The target was the small ribosomal subunit protein eS6.

Target sequence: MPVFKFIISCKDKSFQIEKDQNECNAVIGKAIGDKFSADFLGMEGYELQITGGSDKDGFPMIKDIIGITRKKILVVKGDGFRTVIHGKRRRKSLRGNTIANDIVQINCKVVKEGTKTIEDVMPKKSDKDDKQEANNSKEH

Starting minibinder: DAYNEYRIYGMILINQIKRAGDEKRIERFKGKLPPSERFDAIVKKILKAKSEDLVKIFDENIKVLVEVVMENLKVIMDFIQ

Predicted starting complex, target first:
């Protein structure tokens, strides 16, 4: 079953929680900037705000592109200062701002704390990524 | 799985209706659908509800919402994309 990986930031801390998409109706259809209740993540009473995300092919979500589709956007490498470049136009595929089943990563921040402290709800036994993935494959 | 996709689109539809808030956009969208008193009632609930209650509305009306998505997929996708 596909999952969402929530990257949650609070103050100077960040952590991640994975959840099956079928348990995540509170976030499906929300867009960057929208808030949602994090009760389904074990964070009773917390409210999070979506700040970004990535789809299954690695394309980032952009707040200004409404919807669930990818669009090719002409962008300039934003480097303002070190370069004379201005005409270097690159088309990048970017993903719309709305959460759908093709999203794999959702970046969000805490905007309202719940009944427990952030330390109590963080899954930080084995910090970072080891919790849900048991991943070592990338190290080989 | 097709059911899961229709469910996902139904959830997105609810949020887009709430976000639209604008009767003109919603009326244009509904004008492309077959008339449905059941769906109209759901739309009214969505517009009155707080965003935190949308999941409850979806769960209470999932059969109607999935049916609307499945039977009118092109219109729904045009609205939610």
């Amino acid at each position: 079953m596909p999952v969402f990986k929530f990257i949650i930031s609070c103050k100077d801390k960040s952590f991640q929680i994975e959840k099956d998409q079928n348990e995540c109706n509170a976030v499906i259809g929300k867009a960057i900037g929208d808030k949602f209740s994090a009760d389904f993540l074990g964070m009773e009473g917390y409210e999070l705000q979506i700040t970004g995300g990535s789809d299954k092919d690695g394309f980032p979500m952009i707040k200004d592109i409404i919807g669930i589709t990818r669009k090719k956007i002409l962008v300039v490498k934003g480097d303002g200062f070190r370069t004379v470049i201005h005409g270097k136009r690159r088309r990048k595929s970017l993903r719309g701002n709305t959460i759908a089943n093709d999203i794999v990563q959702i970046n969000c921040k805490v905007v309202k704390e719940g009944t427990k402290t952030i330390e109590d709800v963080m899954p930080k036994k084995s910090d970072k990524d080891d919790k849900q993935e048991a991943n070592n494959s990338k190290e080989h | 799985d097709a059911y899961n996709e229709y469910r996902i689109y139904g959830m997105i539809l609810i949020n887009q209706i709430k976000r639209a808030g604008d009767e003109k956009r919603i009326e244009r969208f509904k004008g492309k659908l077959p008339p449905s008193e059941r769906f109209d009632a759901i739309v009214k609930k969505i517009l009155k509800a707080k965003s935190e209650d949308l999941v409850k509305i979806f769960d209470e009306n999932i059969k109607v919402l999935v049916e609307v998505v499945m039977e009118n997929l092109k219109v729904i996708m045009d609205f939610i994309q």

No binding measurements enter into this account; every structure and every effect is a prediction.

The first candidate carried R7T/I12M, and its predicted affinity was far lower than the starting design's. On the binder's first helix, R7 had hydrogen-bonded to target N25, while I12 lay against target G29 and A100. Threonine has much less reach than arginine, and methionine is longer and more flexible than isoleucine. The pair could not be placed reliably on the target, so neither edit could be singled out, and the start remained the working design.

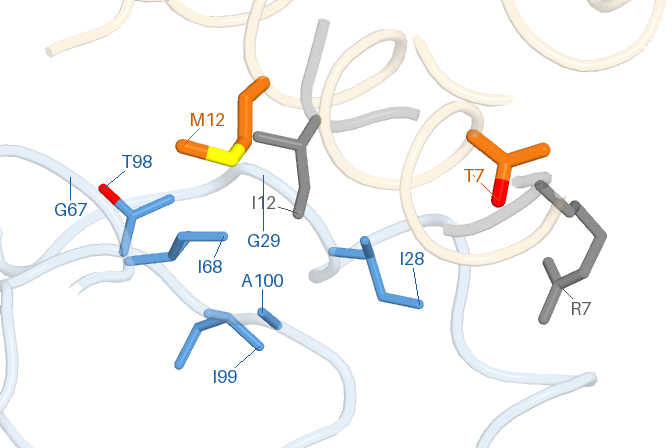
R7T/I12M near target I28, G29 and A100, with old side chains in gray, new ones in orange and target residues in blue. Dashes in these pictures mark polar contacts in a single prediction; the discussion ignores those that don't recur across predictions.

I8T/I12M came out behind in the prediction, again without a dependable binding position. Binder I8 had rested on target I28 and N101, and threonine offered less hydrophobic surface there. Both candidates so far shared I12M, which made it a suspect, but it was never tried alone.

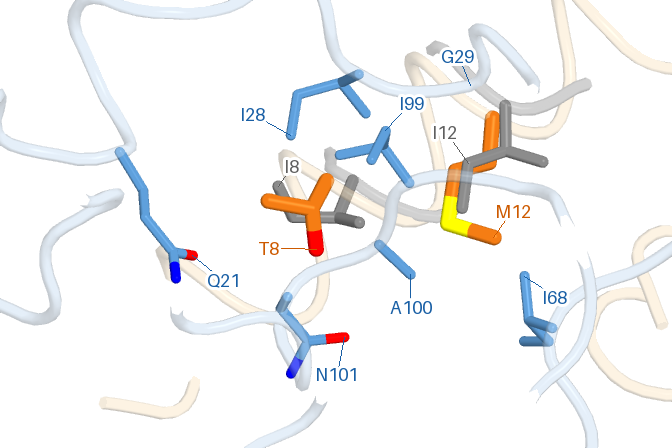
I8T/I12M beside target I28, G29, A100 and N101.

I12V/K32R gave a predicted gain and became the working design. Valine, one carbon smaller than isoleucine, kept the contact with target G29 and gave up A100. Position 32, on the second helix, made no lasting contact as either lysine or arginine. Meanwhile binder I80, on the fourth helix, came to rest on target I68. Perhaps the smaller side chain let the helices settle differently, although the two edits were not separated.

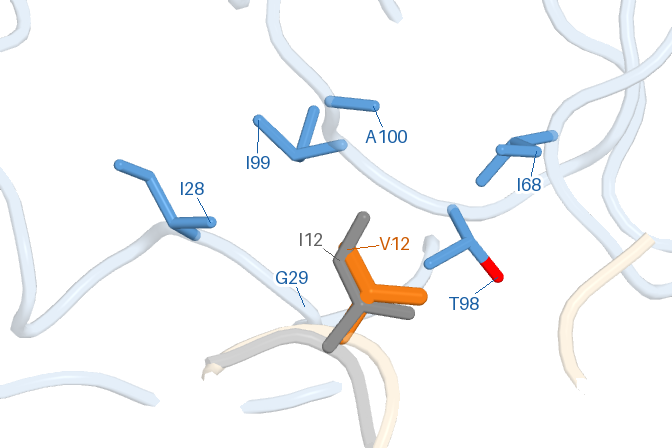
I12V with target I28, G29 and A100.

With R7F, predicted affinity was lower. The arginine had touched target N22 and hydrogen-bonded to N25; the phenyl ring could only lean on N25, and binder M11 lost its own contact with that residue. Binder V12 reached target I68 and binder S51 formed a hydrogen bond to target K30, but this evidently did not compensate. The spot seemed to prefer a long hydrogen-bond donor, and R7 stayed.

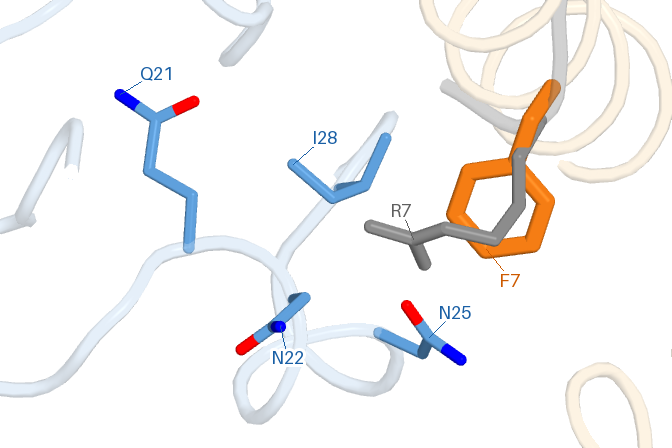
R7F next to target N22 and N25.

E5Q left predicted affinity about the same. On the first helix, the glutamate had only grazed target N101, whereas glutamine formed a hydrogen bond to it. Binder Y9 and V12 also met target I68. These added contacts brought no clear benefit, and the edit was not kept.

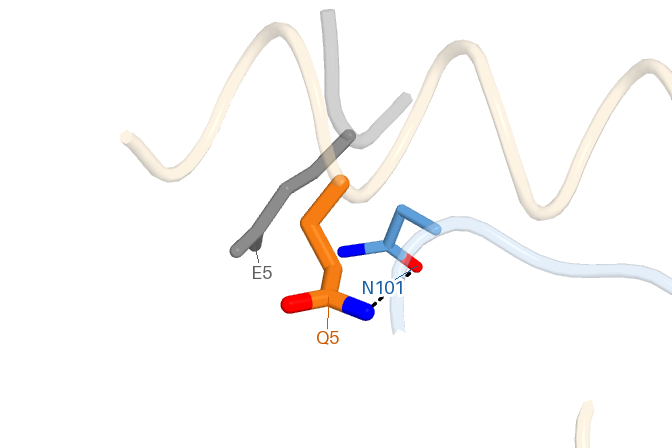
E5Q facing target N101.

M11L was predicted to be helpful and joined the working design. Leucine covered the same target residues as methionine, N25 and I28, while binder Y9 and V12 gained contact with target I68. Those additions had just appeared without improving the prediction, so they were an incomplete explanation. Leucine is branched and less flexible than methionine, and it may simply have fitted this patch more snugly.

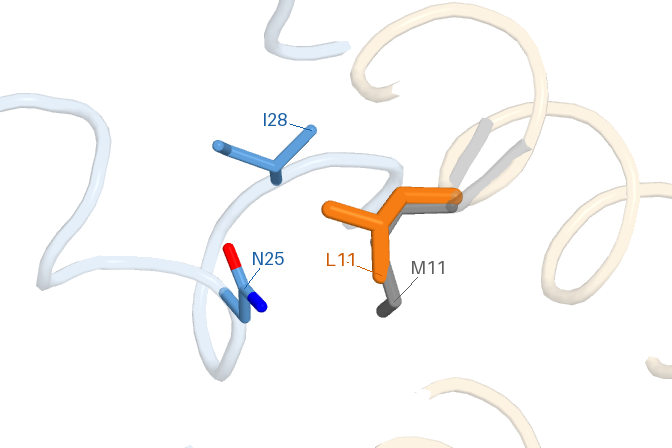
M11L against target N25 and I28.

E5Q then returned, now alongside L11, and came out ahead in the prediction. As before, a glancing touch on target N101 became a hydrogen bond. Glutamine's neutral amide can both donate and accept, which suits an asparagine partner. The local change was the same on both occasions, so the contacts did not explain why it counted only here. Q5 was carried forward.

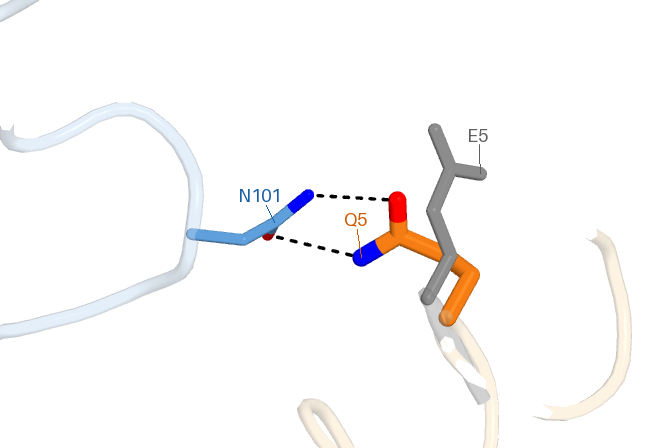
E5Q and target N101, in the design containing L11.

R19Y/S51T/L54M brought a large predicted loss. Binder R19, on the first helix, had made a hydrogen bond to the backbone of target G29 and a salt bridge with target D34. Tyrosine made neither and merely brushed target K30. On the fourth helix, position 51 kept its faint touch on K30, and position 54 lost a similar one. Removing the arginine looked like the main cost, though this candidate alone could not establish that.

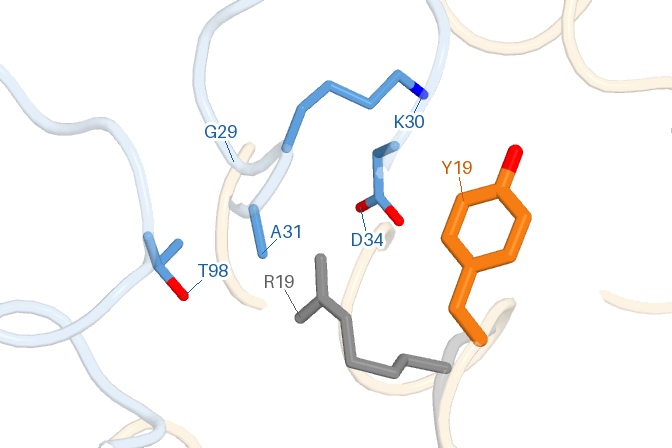
R19Y near target G29, K30 and D34.

Q5E/N15D also fell far behind in the prediction, and its placement on the target was uncertain. Q5E undid the edit that had supplied the hydrogen bond to target N101. Binder N15, on the first helix, had sat against target G29 and hydrogen-bonded to K30 and the backbone of I28. Aspartate has nearly the same shape, but cannot donate a hydrogen bond as the amide does. Since earlier designs had tolerated E5, N15D was the likelier source of trouble.

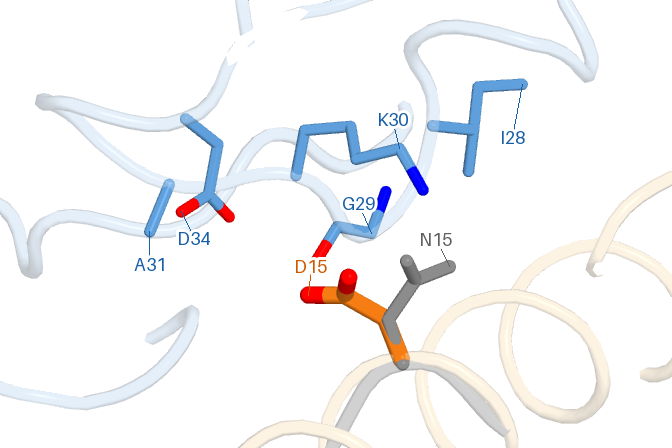
N15D, laid onto the earlier design's pose, with target I28, G29 and K30.

E27Q was predicted to be harmless, though no improvement. This position on the binder's second helix had no persistent contact with the target before or after, so removing its charge plausibly mattered little. The working design kept E27.

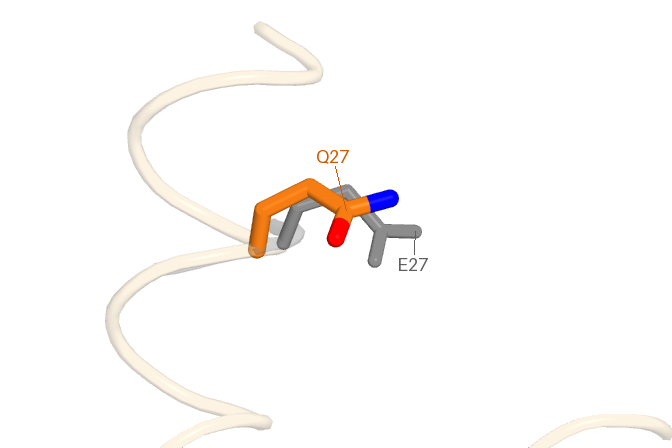
E27Q, with no target residue close enough to be drawn.

Predicted affinity was higher with A20V/M70R/I80F, and all three edits entered the working design. Position 20 on the first helix and position 70 on the fourth had no regular contact with the target in either form. F80 lay on target I68, as isoleucine had, and binder M77 now joined it. A broad aromatic ring could cover that hydrophobic side chain more fully, which was an appealing explanation, but I80F was not tested by itself.

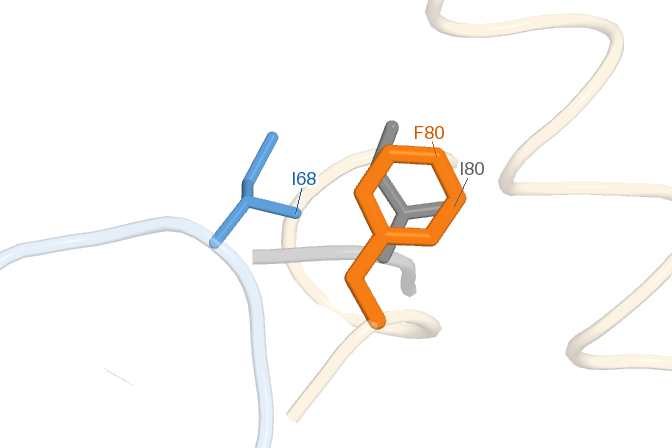
I80F against target I68.

R19I, on its own, was predicted to be very harmful. Short and nonpolar, isoleucine could replace neither the salt bridge to target D34 nor the hydrogen bond to the G29 backbone. The effect spread: binder V12 lost target G29, and binder V55, on the fourth helix, lost target A26. Together with the tyrosine candidate, this suggested that the arginine's reach and charge helped to seat the whole binder.

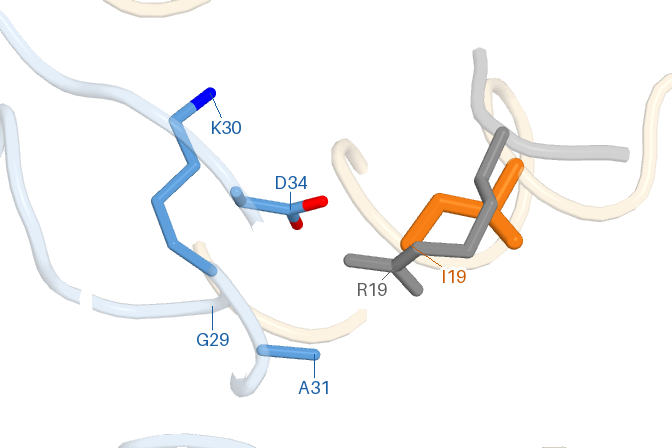
R19I beside target G29, K30 and D34.

For L11K, predicted affinity was much lower, and no trustworthy binding position emerged. The leucine had been lying on target N25 and I28. Lysine would bring a charged group to a place that had been served by nonpolar packing, and the cost of shielding that charge from water was a likely reason for the result.

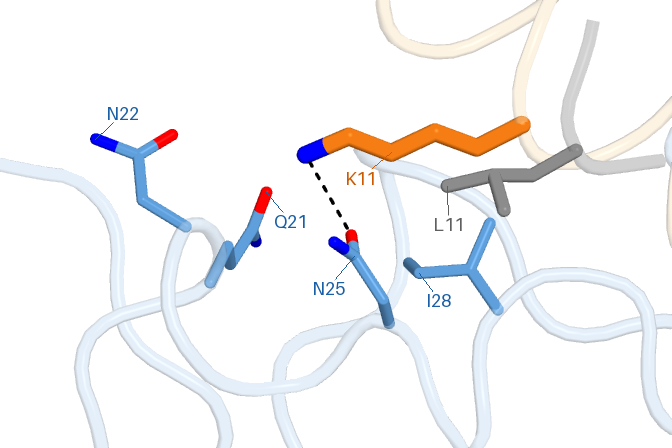
L11K near target N25 and I28.

L11M/E27K/F80L produced a large predicted loss. Methionine at position 11 held on to target I28 but no longer touched N25. K27 stayed clear of the target, and L80 still met target I68, though with a smaller side chain. Binder V12 also slipped off I68, and binder V55 off target A26. Reversing the earlier M11L edit probably contributed, but its share could not be separated from the others.

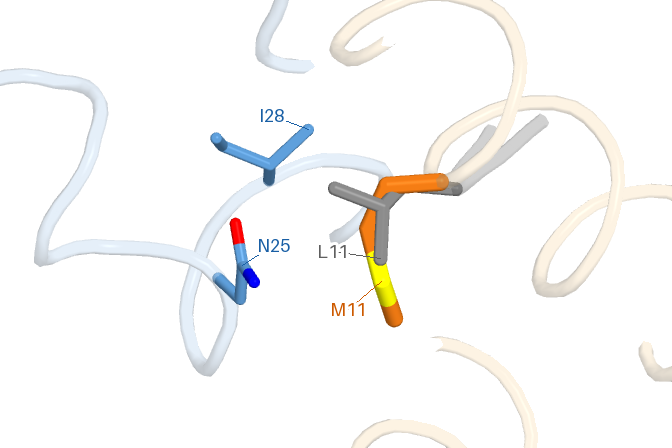
L11M with target N25 and I28.

R7N/D59Q came out behind in the prediction. Asparagine can donate a hydrogen bond, yet at position 7 it made no sustained contact, presumably being too short to reach target N25 as arginine had. Position 59, on the fourth helix, only skimmed N25 with either side chain. Like the earlier edits at position 7, this pointed to a need for both length and hydrogen bonding, although D59Q might have played a part.

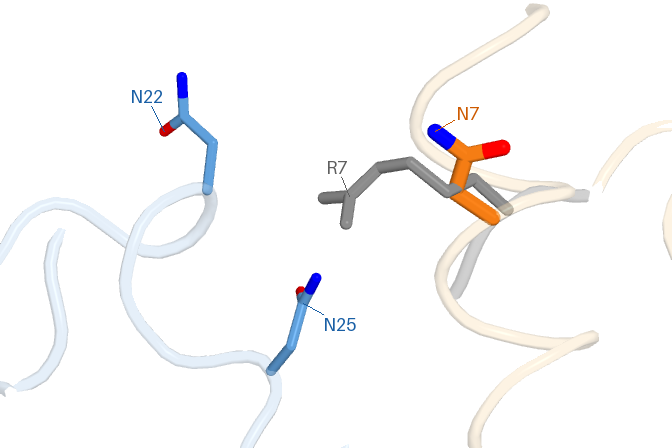
R7N near target N22 and N25.

E27Q, tried again on the updated working design, made no real difference to predicted affinity. Neither side chain engaged the target, just as before, and the edit was left out.

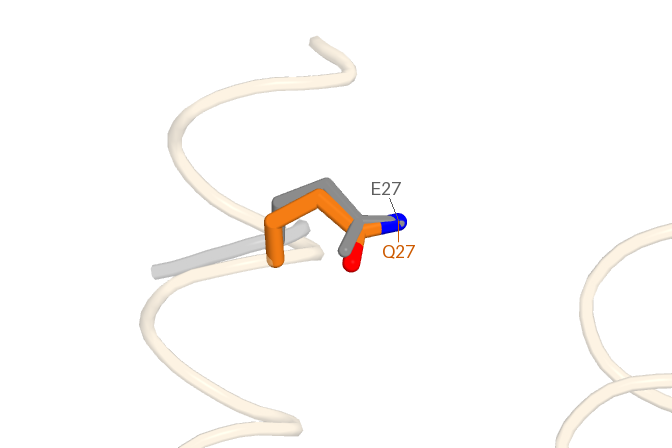
E27Q in the updated design, again with no target residue near enough to show.

N15W was predicted to be harmful. The tryptophan lay across target G29 and K30, but gave up the asparagine's hydrogen bonds to K30 and the I28 backbone. Its bulk appeared to shift the first helix: binder N4 and R7 formed hydrogen bonds to target Q21, and R7 touched target N22. In exchange, binder Q5 lost its bond to target N101, binder V12 left target I68, and the salt bridge from binder R19 to target D34 broke. With the aspartate result, this argued for a small, neutral amide at position 15.

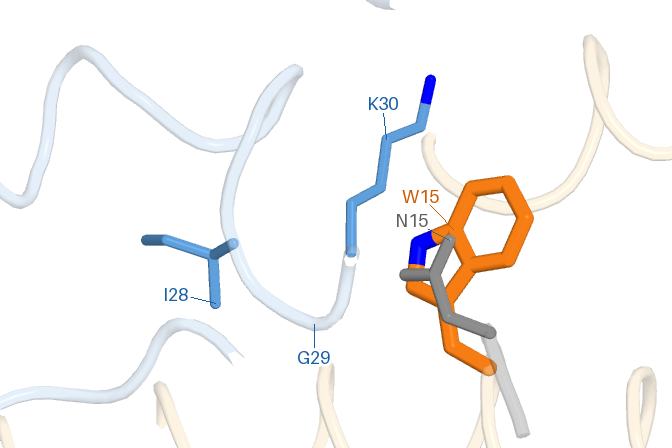
N15W over target I28, G29 and K30.

With L11M/F80V, predicted affinity fell steeply. Methionine again retained target I28 and lost N25, valine still touched target I68, and the hydrogen bond from binder Q5 to target N101 disappeared. Both candidates that restored M11 had also shrunk F80, so they supported keeping L11 and F80 together without showing which mattered more.

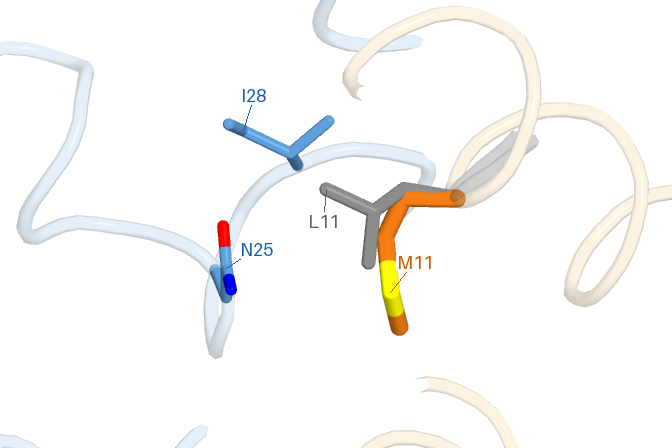
L11M, from the candidate that also carried F80V, beside target N25 and I28.

The best design overall was therefore the working design, carrying E5Q/M11L/I12V/A20V/K32R/M70R/I80F. It came out far ahead of the start in the prediction, with a confidently modelled interface.

Final sequence: DAYNQYRIYGLVLINQIKRVGDEKRIERFKGRLPPSERFDAIVKKILKAKSEDLVKIFDENIKVLVEVVRENLKVIMDFFQ

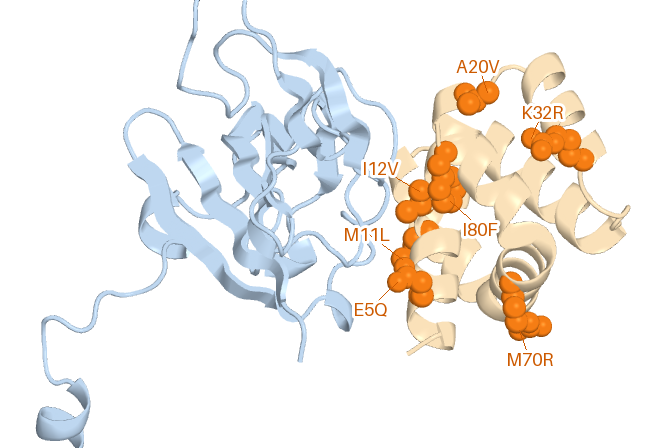
The whole final complex, with the target in pale blue, the binder in pale orange and side chains that differ from the start as orange spheres.

So what did this target want? The predictions favored a first helix that laid nonpolar side chains along the target's loops: I8 against target I28, A100 and N101, L11 against N25 and I28, and a compact V12 against G29 and I68. Around these, they favored polar side chains of the right length: a long R7 for target N25, a small N15 for K30 and the I28 backbone, and R19 for D34 and the G29 backbone. A neutral Q5 for target N101 helped once L11 was present.

The fourth helix completed the modelled interface, with V55 on target N25 and A26, and with M77 and F80 joining the first helix's Y9 and V12 around target I68. A large hydrophobic residue at binder position 80 looked preferable, though that evidence came only from combined edits.

The predictions argued against replacing the binder's arginines at 7 or 19, putting lysine or methionine at 11, or forcing bulk into 15. Less certainly, they disfavored an acid at 15, threonine at 8 and methionine at 12. Above all, they favored preserving the existing hydrogen bonds and the salt bridge, since new contacts elsewhere did not make up for losing them.